# Questions and answers on a minibinder for the DMP19 C-terminal domain protein

## The surface being covered

The surface in question is a patch built mostly from helices, rich in acidic residues but broken up by aromatic ones. It belongs to the DNA mimic protein DMP19 C-terminal domain-containing protein from Planctomycetia, and the binder is a minibinder of 94 residues.

Target sequence: MPTETEVFDRIDSVIEPFDSYKRALEDLREIPPGFAYCFAIHYVHADIFNGGISQLHGNSSWCLILDAIDGAKAANVPAVAQVLREIVYYYHAKGRSKLKRRIPDGYFDDMPSDWDKSLETLEDDYFALESDIENLIPTLCEKHESLFQPSA

Starting design, the first reference: SADERFEKLYEYLKKILKIEELSPEAKELIEYAAEILKLGSRPGKDAEPVTQEQLDEFVERFKKLPKEEQGAVKRFLRFFPYSNSAILLFNAIR

Co-folded model of the target and the binder:
């Protein structure tokens, strides 16, 4: 099983020289998906932690959020995946999303018709999950090693 | 204040990165880096950019750490992708 250090050393090797988060994700698609998940989880969290959800949305790191959601799902932590998906929905439903990447068809089909969370509520929900968020990358490394291995 | 906000951020990172479980050498190096980042995060004219002397000392101490603790230092710096000081420190140990 890879350590977190080994995972991020491989990420750093693959994305060098760093150009952009979009390019980094493109490069990470060439290796097993766990690396892109860990990359996205880390930098989405760093942005929200430093400046809140609005900072993430305003930064180029916003392009990472769909892979962070997929990583939380892959870690079997659906509560984190859900709050991140609601963050995307907040901006998408209001016509303010800066994602250039197409959102998958039906991505929001199960959202309640009366969904009406404020950005403040979403930040409260996100930080209420801080322990689960902190454990995402360790969980992927320790319990989901196949995500870091070439496909059979 | 900017310093107080940075210190709150640093206390949180010590918890989530389990910095207190590291060797004294690694903990002291992360504290050294944190001070550099705090000084660099000050507004306007009060900002103190990282110096070459600080970079050289950081690199010298980093090289002496075991690989896993080098990884912990890198993980700490990755929480500051917007900081010019963090970028310079990270690039110096890359």
């Amino acid at each position: 099983m890879p350590t977190e250090t080994e995972v991020f050393d491989r990420i750093d090797s693959v994305i060098e020289p760093f150009d952009s988060y979009k390019r980094a994700l493109e490069d990470l698609r060439e290796i097993p998906p766990g690396f892109a998940y860990c990359f996205a989880i880390h930098y989405v969290h760093a942005d929200i932690f430093n400046g809140g959800i609005s900072q993430l949305h305003g930064n180029s790191s916003w392009c990472l959020i769909l892979d962070a959601i997929d990583g939380a799902k892959a870690a079997n932590v659906p509560a984190v995946a859900q709050v991140l998906r609601e963050i995307v929905y907040y901006y998408h439903a209001k016509g303010r999303s800066k994602l250039k990447r197409r959102i998958p068809d039906g991505y929001f089909d199960d959202m309640p018709s009366d969904w009406d969370k404020s950005l403040e509520t979403l930040e409260d929900d996100y930080f209420a999950l801080e322990s689960d968020i902190e454990n995402l990358i360790p969980t992927l490394c320790e319990k989901h090693e196949s995500l870091f291995q070439p496909s059979a | 204040s900017a310093d107080e906000r940075f210190e709150k951020l640093y206390e949180y990172l010590k918890k989530i990165l389990k910095i207190e479980e590291l060797s004294p050498e690694a903990k002291e190096l992360i504290e050294y880096a944190a001070e550099i980042l705090k000084l660099g995060s000050r507004p306007g004219k009060d900002a103190e950019p990282v110096t070459q002397e600080q970079l050289d000392e950081f690199v010298e101490r980093f090289k002496k750490l075991p690989k896993e603790e080098q990884g912990a230092v890198k993980r700490f710096l990755r929480f500051f992708p917007y900081s010019n000081s963090a970028i310079l420190l990270f690039n110096a140990i890359r």

On the target, E4, D9, D12 and E16 supply negative charge along one side, and E130 and E134 supply more on another. Between them lie H42, Y43, H45, A46, D47, F49 and N50. In the starting design, the binder's helix 1 sets L9, Y12 and L13 against F49. Its helix 4 brings K67 and K74 to D9, R75 to E4, and R78 to D12, while F79 sits among H42, H45 and A46. Two loop residues reach further out, Y82 to D47 and R94 to E16.

Each mutant below is compared with the reference, meaning the best design so far. Structures and outcomes alike are computed from models and interface scores; none is measured in an experiment.

## The binder's loops, near E16 and D47

Q: Is the R94K variant predicted to be the better binder here?

A: No, it is predicted worse, and the reference stays. In the reference, R94 lies against the target's E16 and forms a salt bridge with it. K94 only grazes E16. The modelled pose also shifts: L9 trades F49 for N50, and Y12 loses both its contact with E130 and its hydrogen bond to E134, while Y82 gains one to S60. Lysine keeps the positive charge, so the likely difference is arginine's larger charged group, which can contact more of an acidic neighbour.

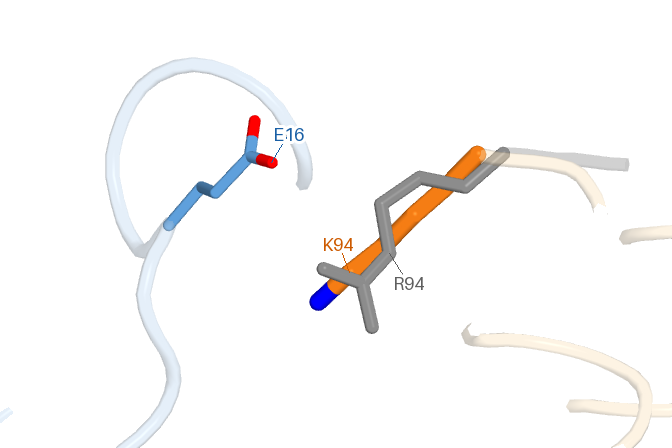
Close-up of R94K beside the target's E16, with the old side chain in gray, the new one in orange and the target's residues in blue. Throughout, dashed lines are the polar contacts of just the one model drawn; the discussion ignores those that don't recur across predictions.

Q: What is the expected affinity change for the Y82N variant?

A: An increase, and this mutant becomes the reference. Y82 hydrogen-bonds to the target's D47 and rests against D47 and N59. N82 keeps the hydrogen bond but gives up the broader contact, and the neighbouring P81 now touches A46. The contacts alone do not settle why this is an improvement; perhaps a small polar side chain is enough beside D47 and leaves the loop more room to settle.

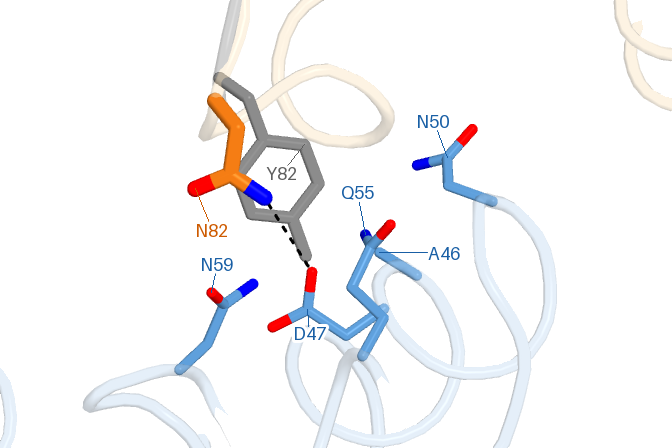
Close-up of Y82N, with the target's A46, D47, N50, Q55 and N59.

## Helix 4 and the acidic side

Q: Does R78L weaken the interaction between the binder and the target?

A: Yes, the interaction is predicted to be far weaker, so the reference is unchanged. R78 sits against the target's F8, H42 and Y43, forms a salt bridge with D12, and makes a hydrogen bond to H42 through its backbone. With L78 the model does not settle on a reliable pose, so no new contacts can be read. Leucine is shorter and uncharged, which probably leaves it unable to replace arginine beside both the aromatic residues and D12.

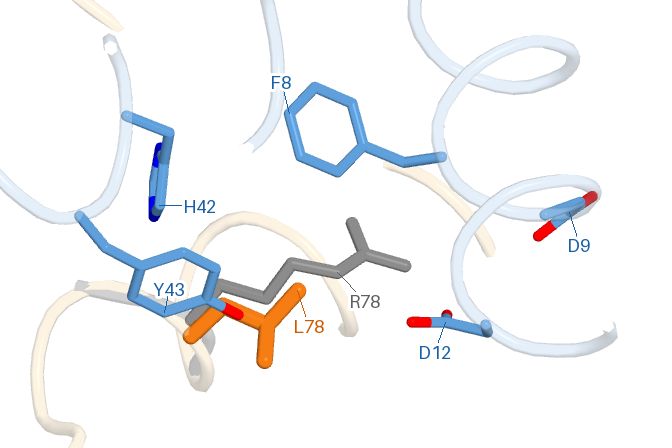
Close-up of R78L laid onto the earlier design's pose, with the target's F8, D9, D12, H42 and Y43.

Q: Is the K67R variant predicted to be the better binder here?

A: No, it is predicted comparable, and the reference is kept. In the current reference K67 makes only marginal contact with the target's D9, whereas R67 forms a salt bridge with it. Both side chains are long and positively charged, so either presumably suits an acidic neighbour, and the extra salt bridge brings no predicted gain.

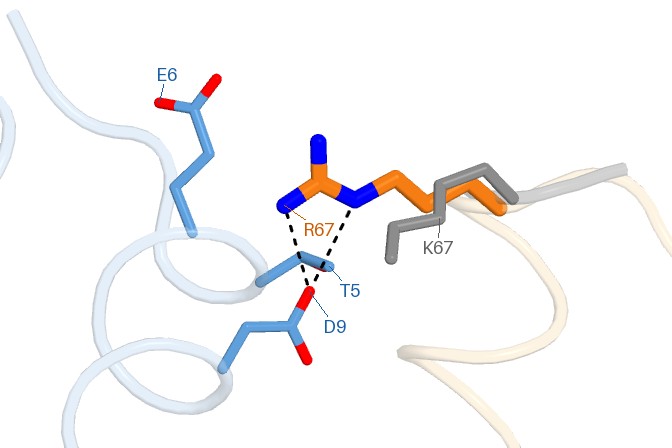
Close-up of K67R, with the target's T5, E6 and D9.

Q: What is the expected affinity change for the variant that combines K67P and R94K?

A: A large decrease, so the pair is not carried forward. P67 has no lasting contact with the target, where K67 at least touched D9. K94 makes slight contact with E16 and F18, where R94 lay against E16. Elsewhere, R78 loses its backbone hydrogen bond to H42, and P81 comes away from Y43 and A46. Proline fits poorly within a helix, which may disturb helix 4, but the two mutations arrive together and their shares cannot be separated.

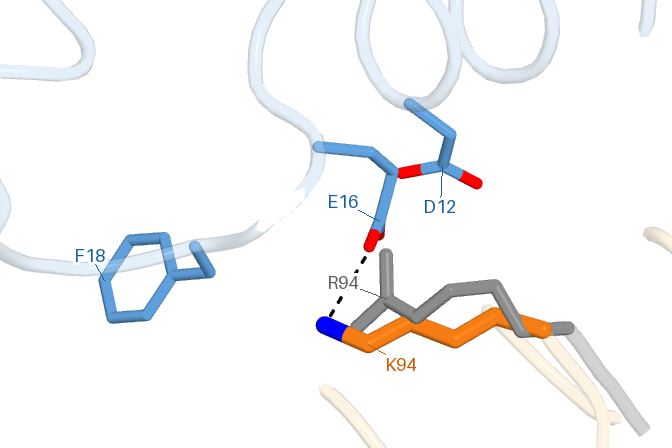
Close-up of the R94K mutation in this double mutant, with the target's D12, E16 and F18.

Q: Does R94H weaken the interaction between the binder and the target?

A: Yes, it is predicted to weaken the interaction severely, and the reference holds. H94 still lies against the target's E16 and adds P17, so local contact is not what goes missing. The losses are elsewhere: the backbone hydrogen bond from R78 to H42, and the contacts of P81 with Y43 and A46. Histidine is shorter than arginine and mostly uncharged at neutral pH, so it is probably a poorer partner for E16, though that alone hardly accounts for so large a drop.

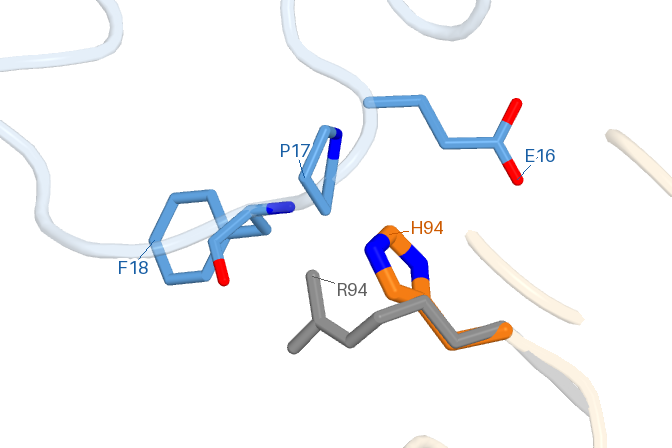
Close-up of R94H, with the old binder laid onto the new pose and the target's E16, P17 and F18.

## Around F49 and the histidines

Q: Is the variant that combines R5H and F79Y predicted to be the better binder here?

A: Yes, predicted better, and it becomes the reference. R5 had no lasting contact with the target, and H5 now just reaches N50. F79 lay against H42, H45 and A46; Y79 keeps the two histidines, exchanges A46 for F49, and adds a hydrogen bond to E134. The backbone hydrogen bond to N50 survives. F90 also comes to rest against D12. Tyrosine's hydroxyl plausibly helps by giving an aromatic side chain something to offer E134, but no mutant tests either mutation alone.

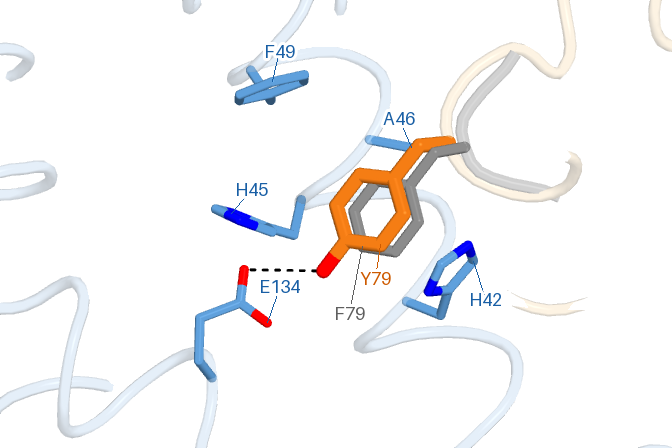
Close-up of F79Y, with the target's H42, H45, A46, F49 and E134.

Q: What is the expected affinity change for the variant that combines L9V and F80L?

A: A large decrease, and the reference remains in place. L9 rests against the target's F49, while F80 has only slight contact with N50. The model gives no dependable pose for the double mutant, so the new contacts are unknown. Both replacements are smaller than the originals, which may leave greasy surface poorly filled, but the blame cannot be divided between them.

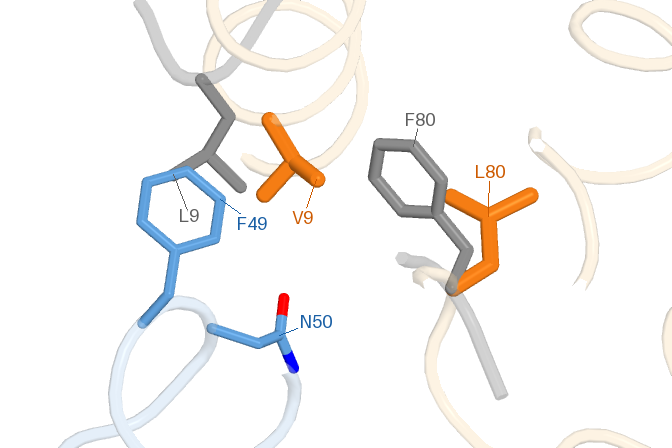
Close-up of L9V and F80L, with the target's F49 and N50.

Q: Does L13F weaken the interaction between the binder and the target?

A: Yes, a much weaker interaction is predicted, so L13 stays. F13 still touches the target's F49, just as L13 did, and Y12 even gains a hydrogen bond to H45. Yet Y79 loses its contacts with H45 and F49. A likely reading is that the bulkier ring crowds a place that leucine fits, at its neighbour's expense.

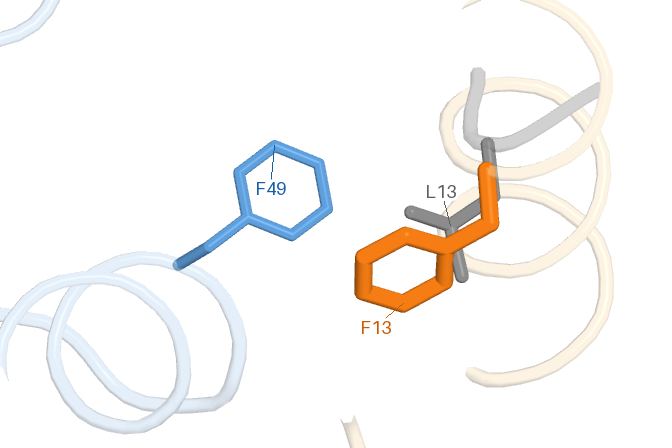
Close-up of L13F beside the target's F49.

Q: Is the variant that combines Y79F and R94K predicted to be the better binder here?

A: No, predicted worse, and the reference is retained. F79 returns to H42, H45 and A46 and keeps the backbone hydrogen bond to N50, but contact with F49 and the hydrogen bond to E134 are gone. K94 does form a salt bridge with E16, where R94 only lay against it. Y12 loses its hydrogen bond to E130. Phenylalanine has no hydroxyl with which to answer E134, a plausible part of the cost, though the effects of the two mutations remain entangled.

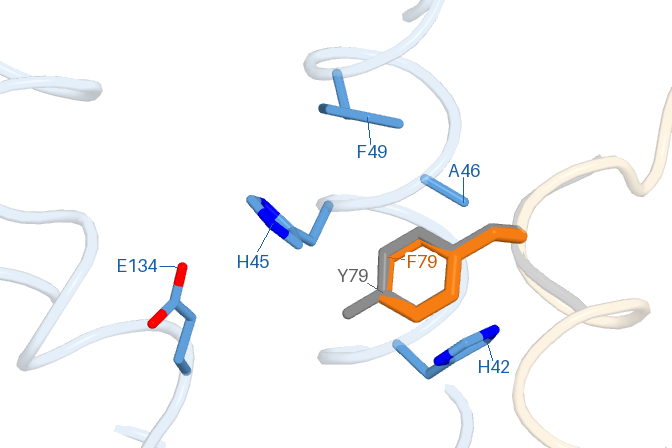
Close-up of Y79F, with the target's H42, H45, A46, F49 and E134.

Q: What is the expected affinity change for the variant that combines Y79N and F90R?

A: A large decrease, leaving the reference as it was. Y79 touches H42, H45 and F49 on the target and hydrogen-bonds to E134, while F90 lies against D12. The mutant has no trustworthy modelled pose, so what N79 and R90 do is unclear. Both mutations remove an aromatic ring, and asparagine is too small to cover what tyrosine covers; which change matters more is not shown.

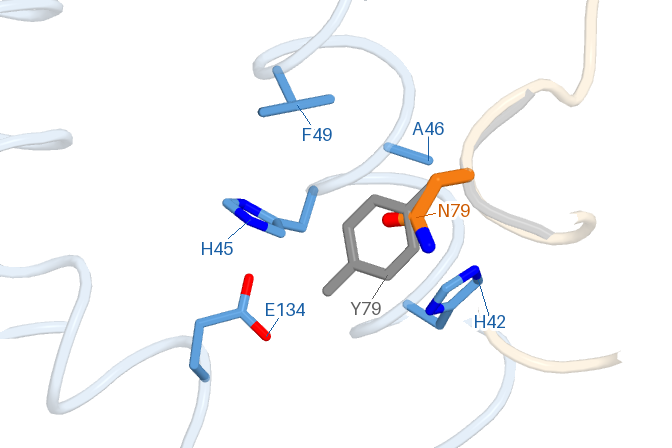
Close-up of Y79N laid onto the earlier design's pose, with the target's H42, H45, A46, F49 and E134.

Q: Does L13M weaken the interaction between the binder and the target?

A: Yes, the predicted weakening is large, and the reference keeps L13. That leucine rests against the target's F49, and with M13 the model finds no pose it can support. Methionine is also greasy and similar in size, so the contacts do not explain the result. Its more flexible side chain may fit less well, but that is a tentative reading.

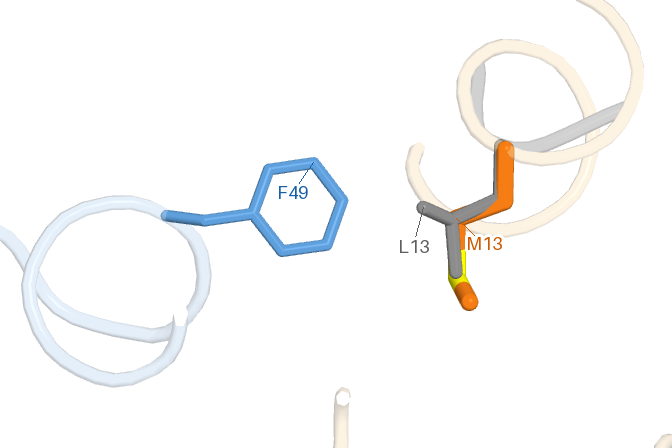
Close-up of L13M laid onto the earlier design's pose, beside the target's F49.

## The acidic edges and D47

Q: Is the Y12R variant predicted to be the better binder here?

A: Yes, predicted better by a large margin, and it becomes the reference. Y12 lies against the target's F49 and E130 and hydrogen-bonds to E130. R12 keeps the contact with F49 and forms a salt bridge with E130. Around it, H5 gains a hydrogen bond to the backbone of N50, L9 also reaches N50, and I87 meets F18. There are losses too: the salt bridge between R78 and D12, and R94's contact with E16. A positive charge facing the acidic E130 is the probable advantage.

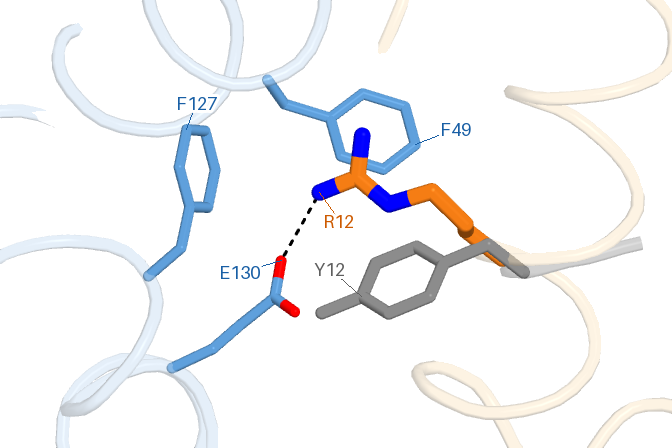
Close-up of Y12R, with the target's F49, F127 and E130.

Q: What is the expected affinity change for the variant that combines R75F and R78Q?

A: A large decrease, so both arginines stay in the reference. R75 lies against the target's E4, and R78 against F8, H42 and Y43, with its backbone hydrogen bond to H42. No reliable pose emerges for the double mutant. Two positive charges disappear from beside an acidic surface, which probably hurts, but the pair does not reveal how much each arginine matters.

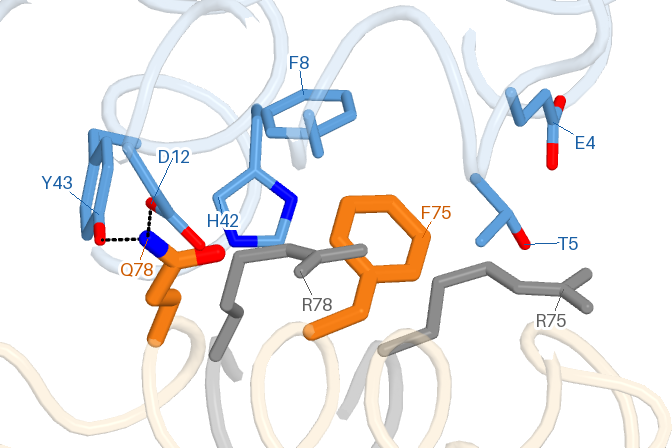
Close-up of R78Q and R75F, with the target's E4, T5, F8, D12, H42 and Y43.

Q: Does the combination of R12Y and N82R weaken the interaction between the binder and the target?

A: Yes, the interaction is predicted to be far weaker, and the reference stands. Y12 goes back to touching F49 and E130 with a hydrogen bond to E130, in place of the salt bridge. R82 forms a salt bridge with D47 and touches N59, and R78 regains its salt bridge with D12. Meanwhile H5 loses its hydrogen bond to the backbone of N50, and L9 loses N50. Giving up the charge opposite E130 is a likely cause, in keeping with the gain predicted for Y12R, but the part played by N82R is not isolated.

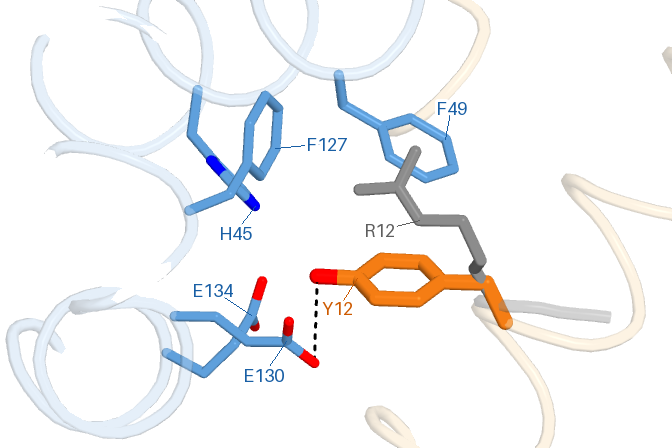
Close-up of R12Y, with the target's H45, F49, F127, E130 and E134.

## What this target wants from a binder

The best design overall is the Y12R mutant, which differs from the starting design by R5H, Y12R, F79Y and Y82N. It is predicted to bind far better than the start, with a confident modelled interface.

Final design: SADEHFEKLYERLKKILKIEELSPEAKELIEYAAEILKLGSRPGKDAEPVTQEQLDEFVERFKKLPKEEQGAVKRFLRYFPNSNSAILLFNAIR

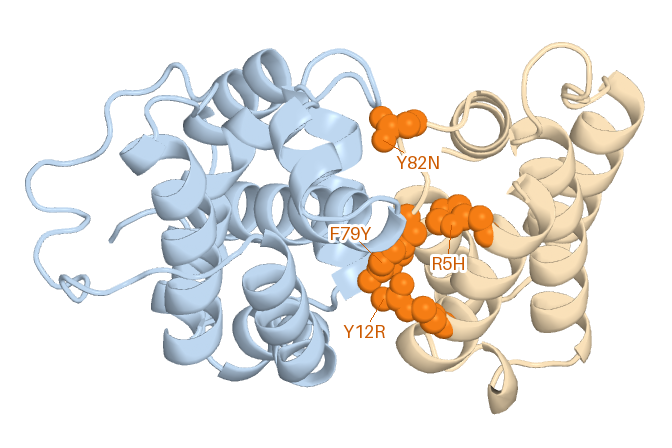
The whole final complex, with the target in pale blue, the binder in pale orange, and the side chains that differ from the start as orange spheres.

The predictions favor positive charge where the target is acidic. Arginine at binder position 12, facing E130, has the clearest support. R78 matters too: leucine there is predicted far worse, even though the salt bridge to D12 comes and goes between designs. Position 67, near D9, accepts lysine or arginine about equally. At position 94, arginine is favored over histidine, and over lysine when tested in the starting design.

Against F49, the predictions favor leucine at position 13, with both phenylalanine and methionine far worse. L9 probably belongs to the same greasy contact, though it was changed only together with F80. Position 79 seems to want an aromatic side chain near H42 and H45, preferably tyrosine, but every test there came with a second mutation. Beside D47, small, polar N82 is favored over tyrosine.

What to avoid, on these predictions, is removing the arginine at 78 or reshaping L13. Proline within helix 4 is a likely hazard, though untested by itself. A new salt bridge is also no guarantee: K67R gains one without any predicted benefit.